# Reading the interface of a minibinder for an FeS cluster biogenesis protein

The starting design was a 93-residue minibinder that laid its strands against those of its target, an FeS cluster biogenesis domain-containing protein from Planctomycetota. Nobody measured binding here: every structure and every outcome was computed.

Target sequence: MAVTLTEAASSEIRRIMESEKREDAFVRMHIIGGGCSGLQYQLGFDTEFDPKADARYDHNGVSLVTRKKFALHLDGTTIDYQDGPIAAGFSVENPNYPNTGGCPGCGGG

Starting binder sequence: SLYRLRRRRPPRFPYLPGYSEEVIRLLREFRRRLERGELSEREIYRYLRRIERLARGRMHAHAHMDKEGRMHIHIQARIGRKTYLFPFEAEPN

In silico complex, binder last:
């Protein structure tokens, strides 16, 4: 499978869907940019699925959708959820963009 | 107009391993001022640009307005092999 939701991530998504009355939606992972520091992600609910352009991954009763064109970039990506000292929030681990120590020259103001 | 947090459980930044004290202080200041409704739209974007610059490419921060006039602020931070997502929502006072 290209993209995986952990049970913790799926559980939290189901909770949010119930709370916001979005049970008829799926979760879309958007790639909103990229650079030497890796991909920039946004998770959101959506209802518009294009079978020609979108890929769907089902995990623990939750549908996760991404654009097919990002499949190789996202292969092996895991989305998790944690409630810890950093924040209660989602995290993304993508083996295709491993940890690097900052990018020289990126983020010039 | 000034903007104030509306999220039930806003992100906290008590520990960000590998990030400078200056970045951590800036994030805490940003959250505090947003909680207090002290920031204009322009000031929010100014904070986001400063955060990205000081984090030397390890953070990305952006914001957009929805049709209801609420501001959605997305900060992400790399820590180890993971990218942590810190969403904020703010509304006009």
């Amino acid at each position: 499978m290209a993209v995986t939701l952990t049970e913790a991530a799926s559980s939290e998504i189901r909770r949010i869907m119930e709370s916001e009355k979005r049970e008829d939606a799926f979760v879309r992972m958007h790639i909103i940019g990229g650079g030497c520091s890796g991909l920039q992600y946004q998770l959101g609910f959506d209802t518009e699925f294009d079978p020609k352009a979108d890929a769907r991954y089902d995990h623990n009763g939750v549908s996760l959708v991404t654009r097919k064109k990002f499949a190789l970039h996202l292969d092996g990506t895991t989305i998790d959820y944690q409630d810890g000292p950093i924040a209660a929030g989602f995290s993304v681990e993508n083996p295709n963009y491993p940890n690097t120590g900052g990018c020289p020259g990126c983020g010039g103001g | 107009s000034l903007y104030r947090l509306r999220r039930r459980r806003p992100p906290r930044f008590p520990y960000l391993p590998g990030y400078s004290e200056e970045v951590i202080r800036l994030l805490r200041e940003f959250r505090r001022r947003l909680e207090r409704g002290e920031l204009s739209e322009r000031e929010i974007y100014r904070y986001l640009r400063r955060i990205e610059r000081l984090a030397r490419g390890r953070m990305h921060a952006h914001a957009h307005m929805d049709k209801e006039g609420r501001m959605h602020i997305h900060i992400q931070a790399r820590i180890g092999r993971k990218t942590y997502l810190f969403p904020f929502e703010a509304e006009p006072n």

The binder's fourth strand paired with a target strand, with backbone hydrogen bonds from Thr83 and Leu85 to target Val92 and Phe90. Its second and third strands, carrying His60, His62, His74 and Gln76, faced the target stretch from Leu39 to Gln42. Near the binder's N-terminus, a long loop reached target Tyr81 and Ile86.

Each step altered the working design, meaning the best design up to that point.

## The third strand and the flanking loops

The first step, Gln76Arg, made predicted binding far weaker. The binder's glutamine had hydrogen-bonded to the backbone of target Leu39 and Tyr41 while resting against Gln40 between them. With arginine, the binder could not be placed reliably. A compact amide can both donate and accept hydrogen bonds, and the longer, charged arginine probably could not stand in for it. Gln76 stayed.

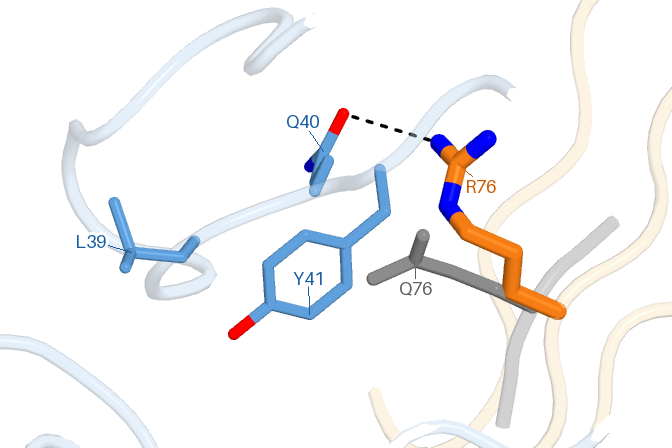
Gln76Arg beside target Leu39, Gln40 and Tyr41, with the old side chain in gray, the new one in orange and target residues in blue. These views use one predicted model apiece and draw its polar contacts as dashes; the text follows the consensus of the predictions, so the two can differ.

Pro11Tyr, in the binder's long loop, left predicted binding about the same. Proline had no lasting contact with the target, and tyrosine only grazed target Ala88, although binder Tyr15 now lay against target Ile86. The ring apparently found little surface to cover, and the change was dropped.

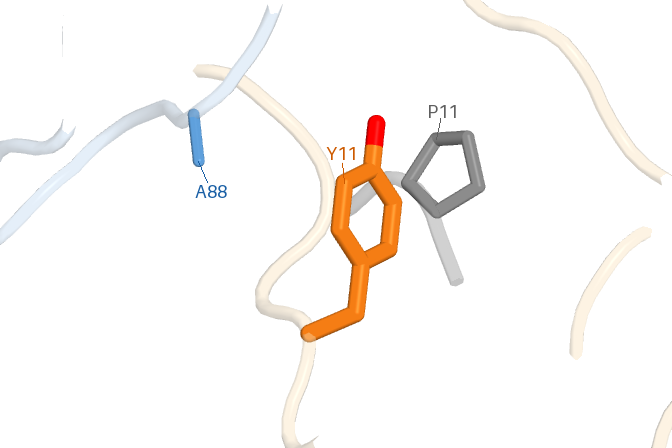
Pro11Tyr near target Ala88, with the old binder superimposed on the new pose.

Arg58Gly was expected neither to help nor to hurt. In another binder loop, arginine had leaned on target Gly102, whereas glycine made no persistent contact. That touch seemed to be worth little, and the starting design remained the working design.

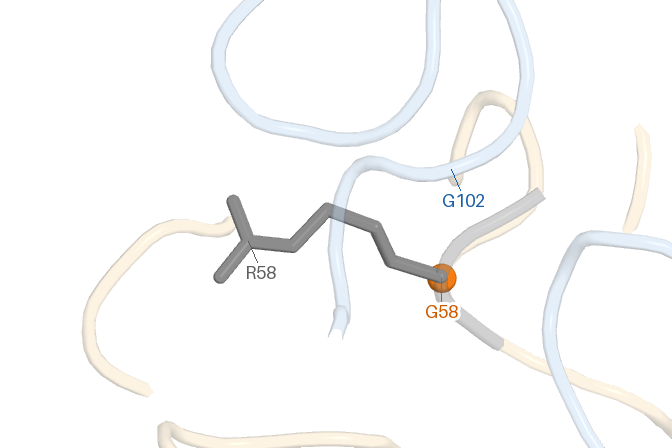
Arg58Gly shown with target Gly102.

## Where the strands meet

With Pro87Ile, predicted binding became far stronger. Proline, in the binder's fourth strand, had not engaged the target, but isoleucine settled against target Leu43. The long loop also gained contacts: binder Arg8 met target Ile16, and binder Arg12 lay against target Ala88 and paired with its backbone. Isoleucine offers a branched hydrophobic side chain and suits a strand much better than proline, so both packing and backbone shape may have contributed. The change entered the working design.

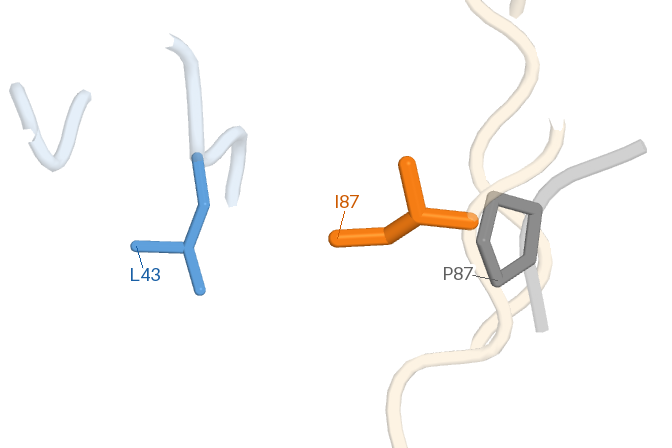
Pro87Ile shown with target Leu43.

Gln76Arg was then tried on this new background, and predicted binding was again far weaker. The glutamine's bonds to the backbone of target Leu39 and Tyr41 gave way to a complex with no dependable arrangement. The gain from binder Ile87 evidently could not compensate, and glutamine was retained.

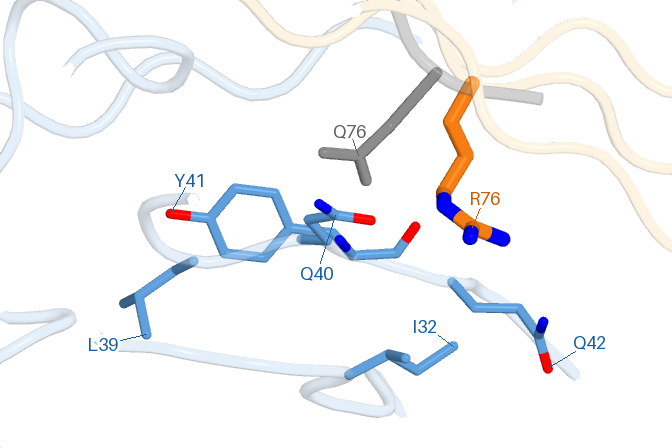
Gln76Arg with target Ile32 and the stretch from Leu39 to Gln42.

## The long loop and the strand edges

Pro14Asn and Arg78Pro together strengthened predicted binding. In the binder's loop, Asn14 kept proline's contact with target Ile86 and added hydrogen bonds to the backbone of target Pro85 and Ile86. In the third strand, position 78 left target Ser37 to rest against target Asn99, which also gained hydrogen bonds from binder Lys82 and Thr83. Some packing was lost, including that of binder Thr83 against target Tyr41. Neither change could be credited alone, and both were carried forward.

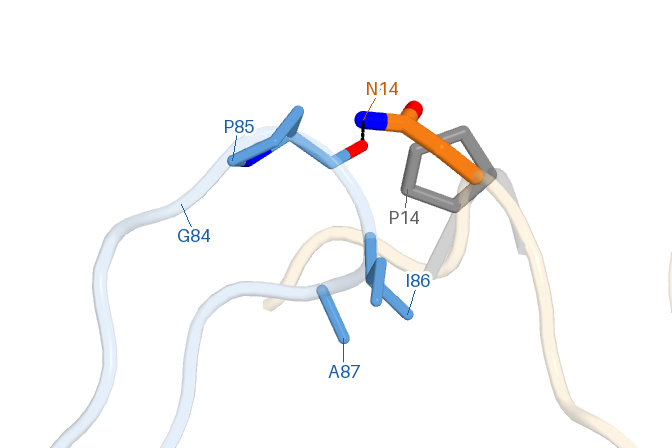
Pro14Asn beside target Gly84, Pro85, Ile86 and Ala87.

The pairing of Arg6Leu with Leu85Ser was expected to hurt badly. Binder Arg6 had formed a salt bridge with target Glu20, which leucine scarcely reached. In the fourth strand, Ser85 kept the backbone bond to target Phe90 and lay against it, but lost leucine's contact with target Leu43. Binder Gln76 also lost its bond to target Leu39. A small polar residue probably suited this hydrophobic patch poorly, though the missing charge pair may also have mattered. Both changes were discarded.

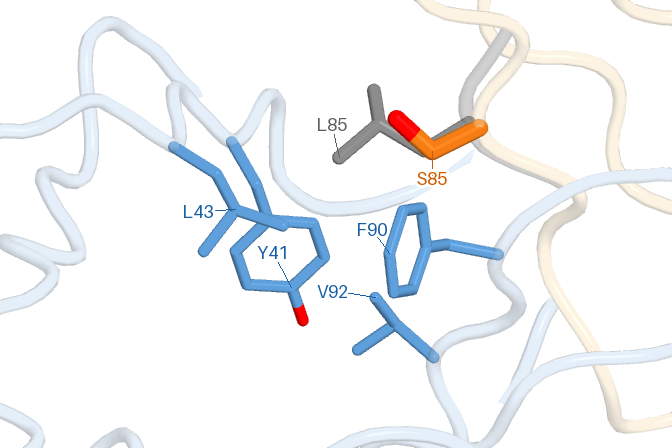
Leu85Ser among target Tyr41, Leu43, Phe90 and Val92.

Next came Asn14Met with Tyr15Lys, and predicted binding was stronger. Binder Met14 gave up asparagine's hydrogen bond to target Pro85 but spread across target Pro85, Ile86 and Ala87, a nonpolar surface plausibly suited to its flexible side chain. Binder Lys15 lost tyrosine's packing against target Ile86, while both positions kept their backbone bonds to that residue. Binder Pro17 and Phe86 gained contacts with the same target loop. The two changes joined the working design, their separate effects unknown.

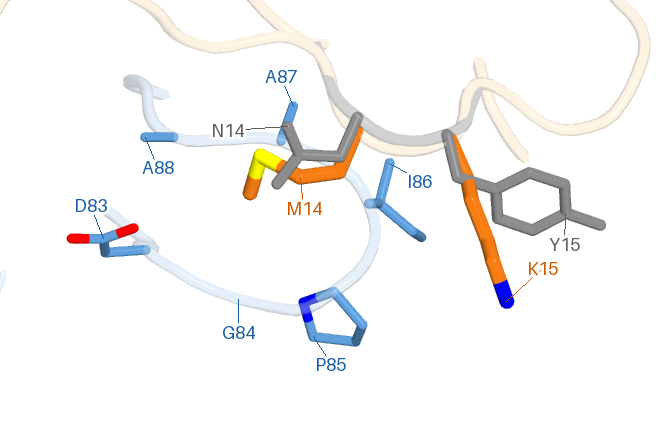
Asn14Met and Tyr15Lys along the target segment from Asp83 to Ala88.

## The third and fourth strands and the turn between them

Thr83Leu made no appreciable difference to predicted binding. Leucine preserved the binder's backbone bond to target Val92 and packed against target Tyr41 and Val92. However, threonine's hydrogen bond to target Asn99 disappeared, as did that from binder His62 to target Gln42. The gains and losses may have cancelled, and Thr83 stayed.

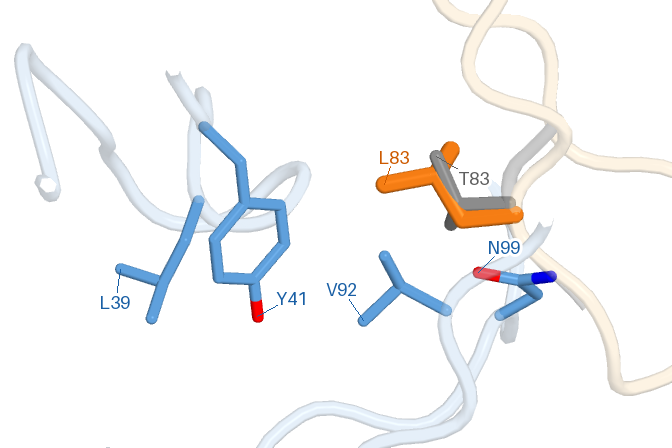
Thr83Leu with target Leu39, Tyr41, Val92 and Asn99.

Predicted binding fell sharply with Gln76Tyr. The binder's tyrosine lay against target Tyr41 and Leu43 and hydrogen-bonded to the latter's backbone, replacing glutamine's bonds to target Leu39 and Tyr41. Binder His60 also lost its bond to target Gln40. Together with the arginine results, this suggested that the site depended on glutamine's size and bonding geometry, which new contacts could not replace. The change was rejected.

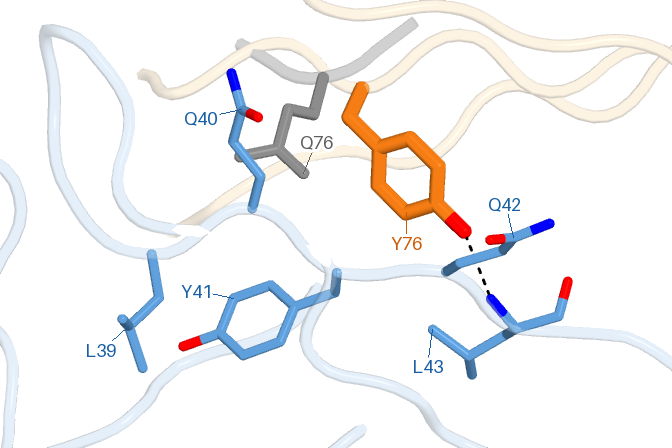
Gln76Tyr against the target strand from Leu39 to Leu43.

Combining Gly80Val with Thr83His also gave far weaker predicted binding. Both original binder residues had hydrogen-bonded to target Asn99, and neither replacement did. His83 instead reached target Ser37 and Tyr41, while binder Lys82 lost its links to target Asp80 and Gln82. Valine may have strained a turn that favored glycine, or histidine may have crowded its neighbors; the step could not distinguish these. Neither was kept.

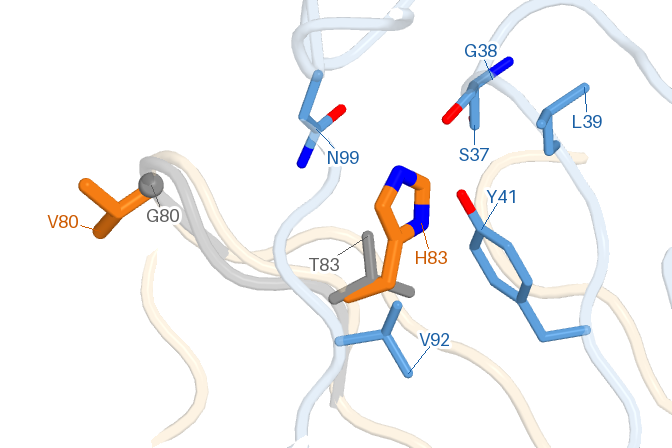
Thr83His and Gly80Val near target Ser37, Tyr41, Val92 and Asn99.

## The charged rim and the fourth strand

Arg9Lys with Tyr84Thr weakened predicted binding greatly. The binder's loop residue 9 moved its salt bridge from target Glu12 to target Asp83, staying near the like charge of target Arg15. Binder Tyr84 had covered target Gln82, Ile86 and Ala87, whereas threonine only brushed target Phe90 and Ser91. Binder Lys82 again lost its links to target Asp80 and Gln82. Losing the broad ring was a plausible cause, though it was not tested alone, and the pair was set aside.

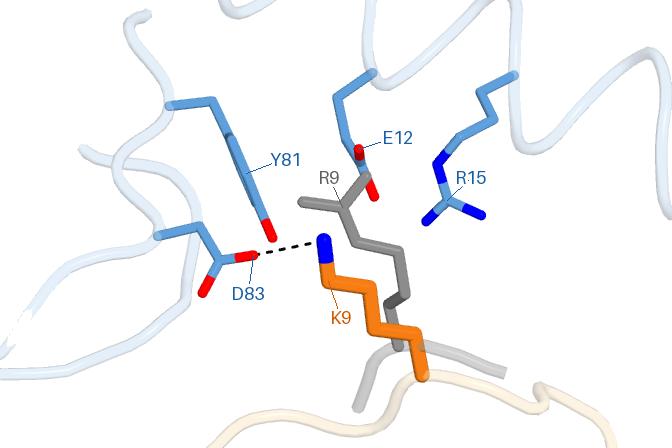
Arg9Lys among target Glu12, Arg15, Tyr81 and Asp83.

Arg7Lys and Met14Leu were together expected to hurt. Binder Arg7 had rested on target Ile16 and formed a salt bridge with target Glu20. Lysine hardly reached that glutamate, although binder Arg8 took over the bridge. Binder Leu14 retained methionine's partners, so the contacts pointed toward position 7 without proving it responsible. The working design stood.

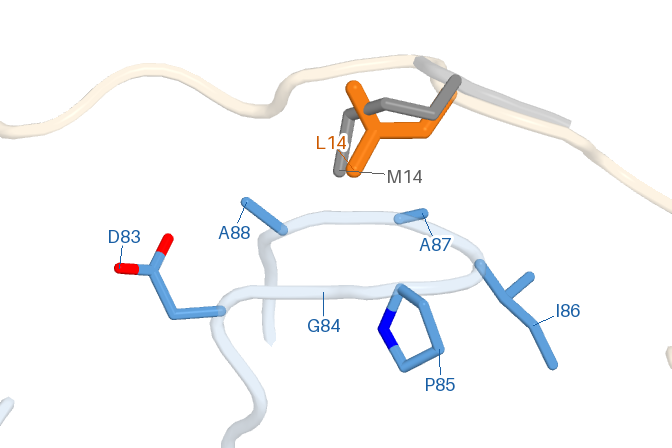
Met14Leu along target residues Asp83 to Ala88.

Thr83Leu returned alongside Glu89Asn, with predicted binding essentially unchanged. Binder Leu83 again exchanged the bond to target Asn99 for packing against target Tyr41 and Val92. Binder Glu89 had sat between an attractive target Arg22 and a repulsive target Glu20; neutral asparagine gave up both charge interactions and hydrogen-bonded to that glutamate. Each exchange may have been roughly even, and neither was adopted.

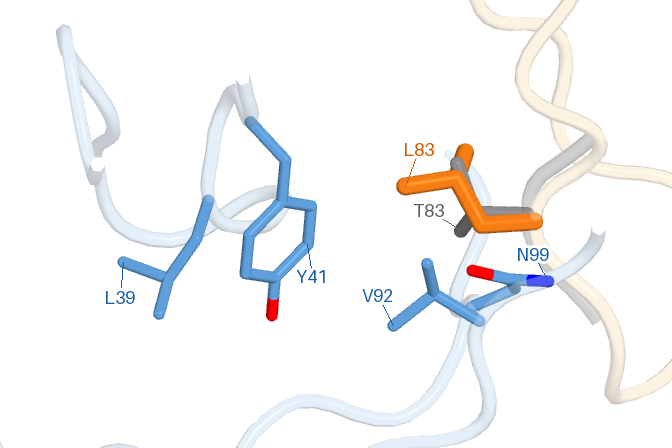
Thr83Leu surrounded by target Leu39, Tyr41, Val92 and Asn99.

After Tyr84Arg and Leu85Phe, predicted binding was far weaker. Binder Tyr84 had lain across target Gln82, Ile86 and Ala87, and binder Leu85 against target Leu43. No trustworthy arrangement emerged for the variant, so its contacts could not explain the result. A charge beside a nonpolar loop, or a bulkier ring between the strands, might have disturbed the pairing. Both original residues stayed.

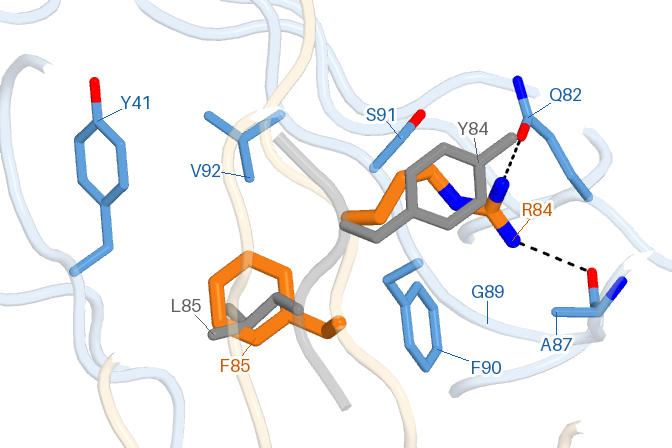
Leu85Phe and Tyr84Arg with target Tyr41, Gln82, Ala87 and Gly89 to Val92.

## Loops at the edge of the interface

Arg81Lys was neutral for predicted binding. In the binder's turn, arginine had formed a salt bridge with target Glu93, while lysine only skimmed target Val92, Glu93 and Asn99. Salt bridges open to water often contribute little, which may have applied here. The change was not retained.

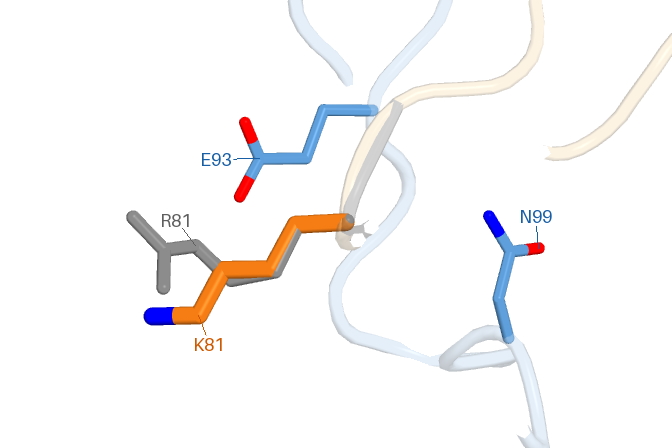
Arg81Lys near target Glu93 and Asn99.

Arg9Lys with Met14Phe left predicted binding about where it was. This time binder Lys9 kept the salt bridge to target Glu12 and leaned on target Tyr81 instead of target Arg15. Binder Phe14 held methionine's contacts and extended to target Gly84. The pair was not adopted, but its tolerance made Tyr84Thr the likelier cause of the earlier loss involving Arg9Lys.

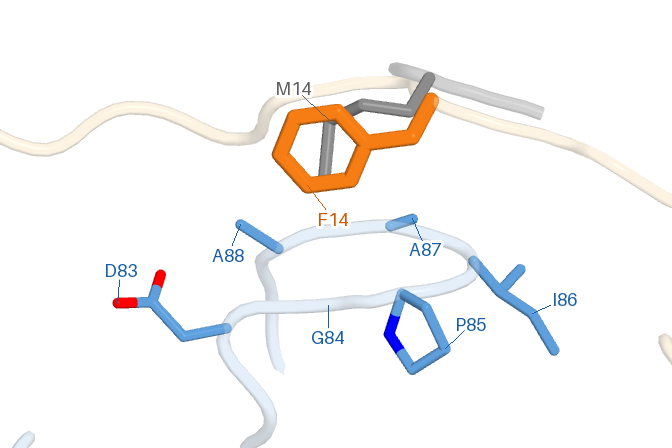
Met14Phe beside the target segment from Asp83 to Ala88.

Arg81Pro likewise had little effect on predicted binding. The binder lost its salt bridge to target Glu93, and proline made only glancing contact there and with target Val92 and Asn99. Two very different replacements thus suggested that this bridge was dispensable. The working design was left as it was.

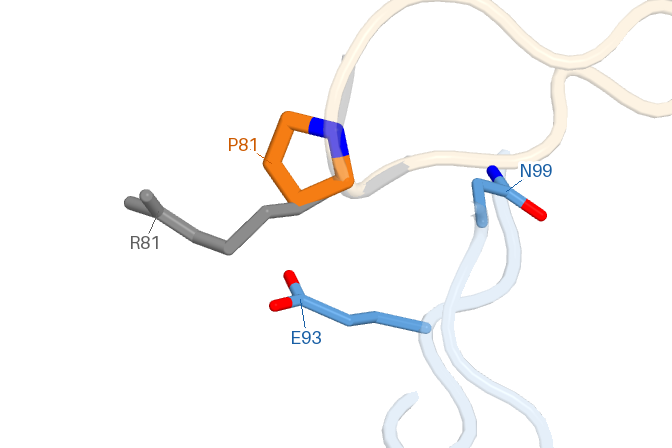
Arg81Pro shown with target Glu93 and Asn99.

## The whole interface

The best design overall carried Pro14Met (by way of asparagine), Tyr15Lys, Arg78Pro and Pro87Ile. Its predicted binding was far stronger than that of the starting design, and its interface was modelled with confidence.

Final binder sequence: SLYRLRRRRPPRFMKLPGYSEEVIRLLREFRRRLERGELSEREIYRYLRRIERLARGRMHAHAHMDKEGRMHIHIQAPIGRKTYLFIFEAEPN

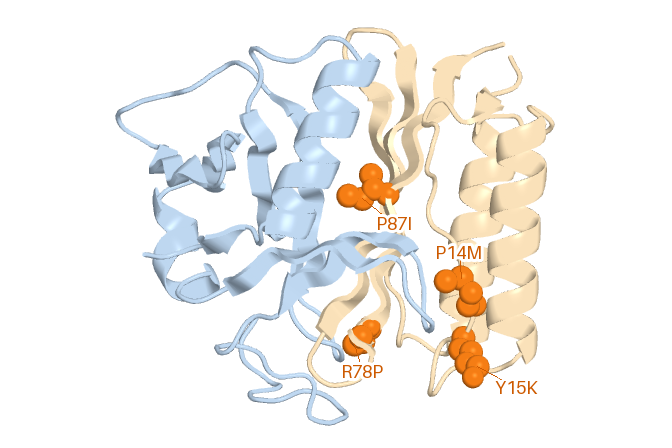
The final complex, with the target in pale blue, the binder in pale orange and side chains that differ from the start as orange spheres.

The predictions favored a binder whose fourth strand paired with target Phe90 and Val92 and presented aliphatic side chains, Leu85 and Ile87, to target Leu43. Ile87 was the only gain traced to a single change. Equally clear was the preference for glutamine at binder position 76, where its amide bonded to the backbone of target Leu39 and Tyr41.

Paired changes gave less direct support for an aromatic ring at binder position 84, glycine at 80, proline at 78 and arginine at 7. They also favored a loop that paired with the backbone of target Ile86 and covered it with a sizeable nonpolar residue at binder position 14, such as methionine or phenylalanine. Binder positions 11, 58 and 81 tolerated the replacements tried, and position 83 accepted leucine as well as threonine.

The predictions argued against bulkier residues at binder position 76 and proline at 87, and, more tentatively, against replacing Tyr84 or Leu85 or crowding the turn that faced target Asn99.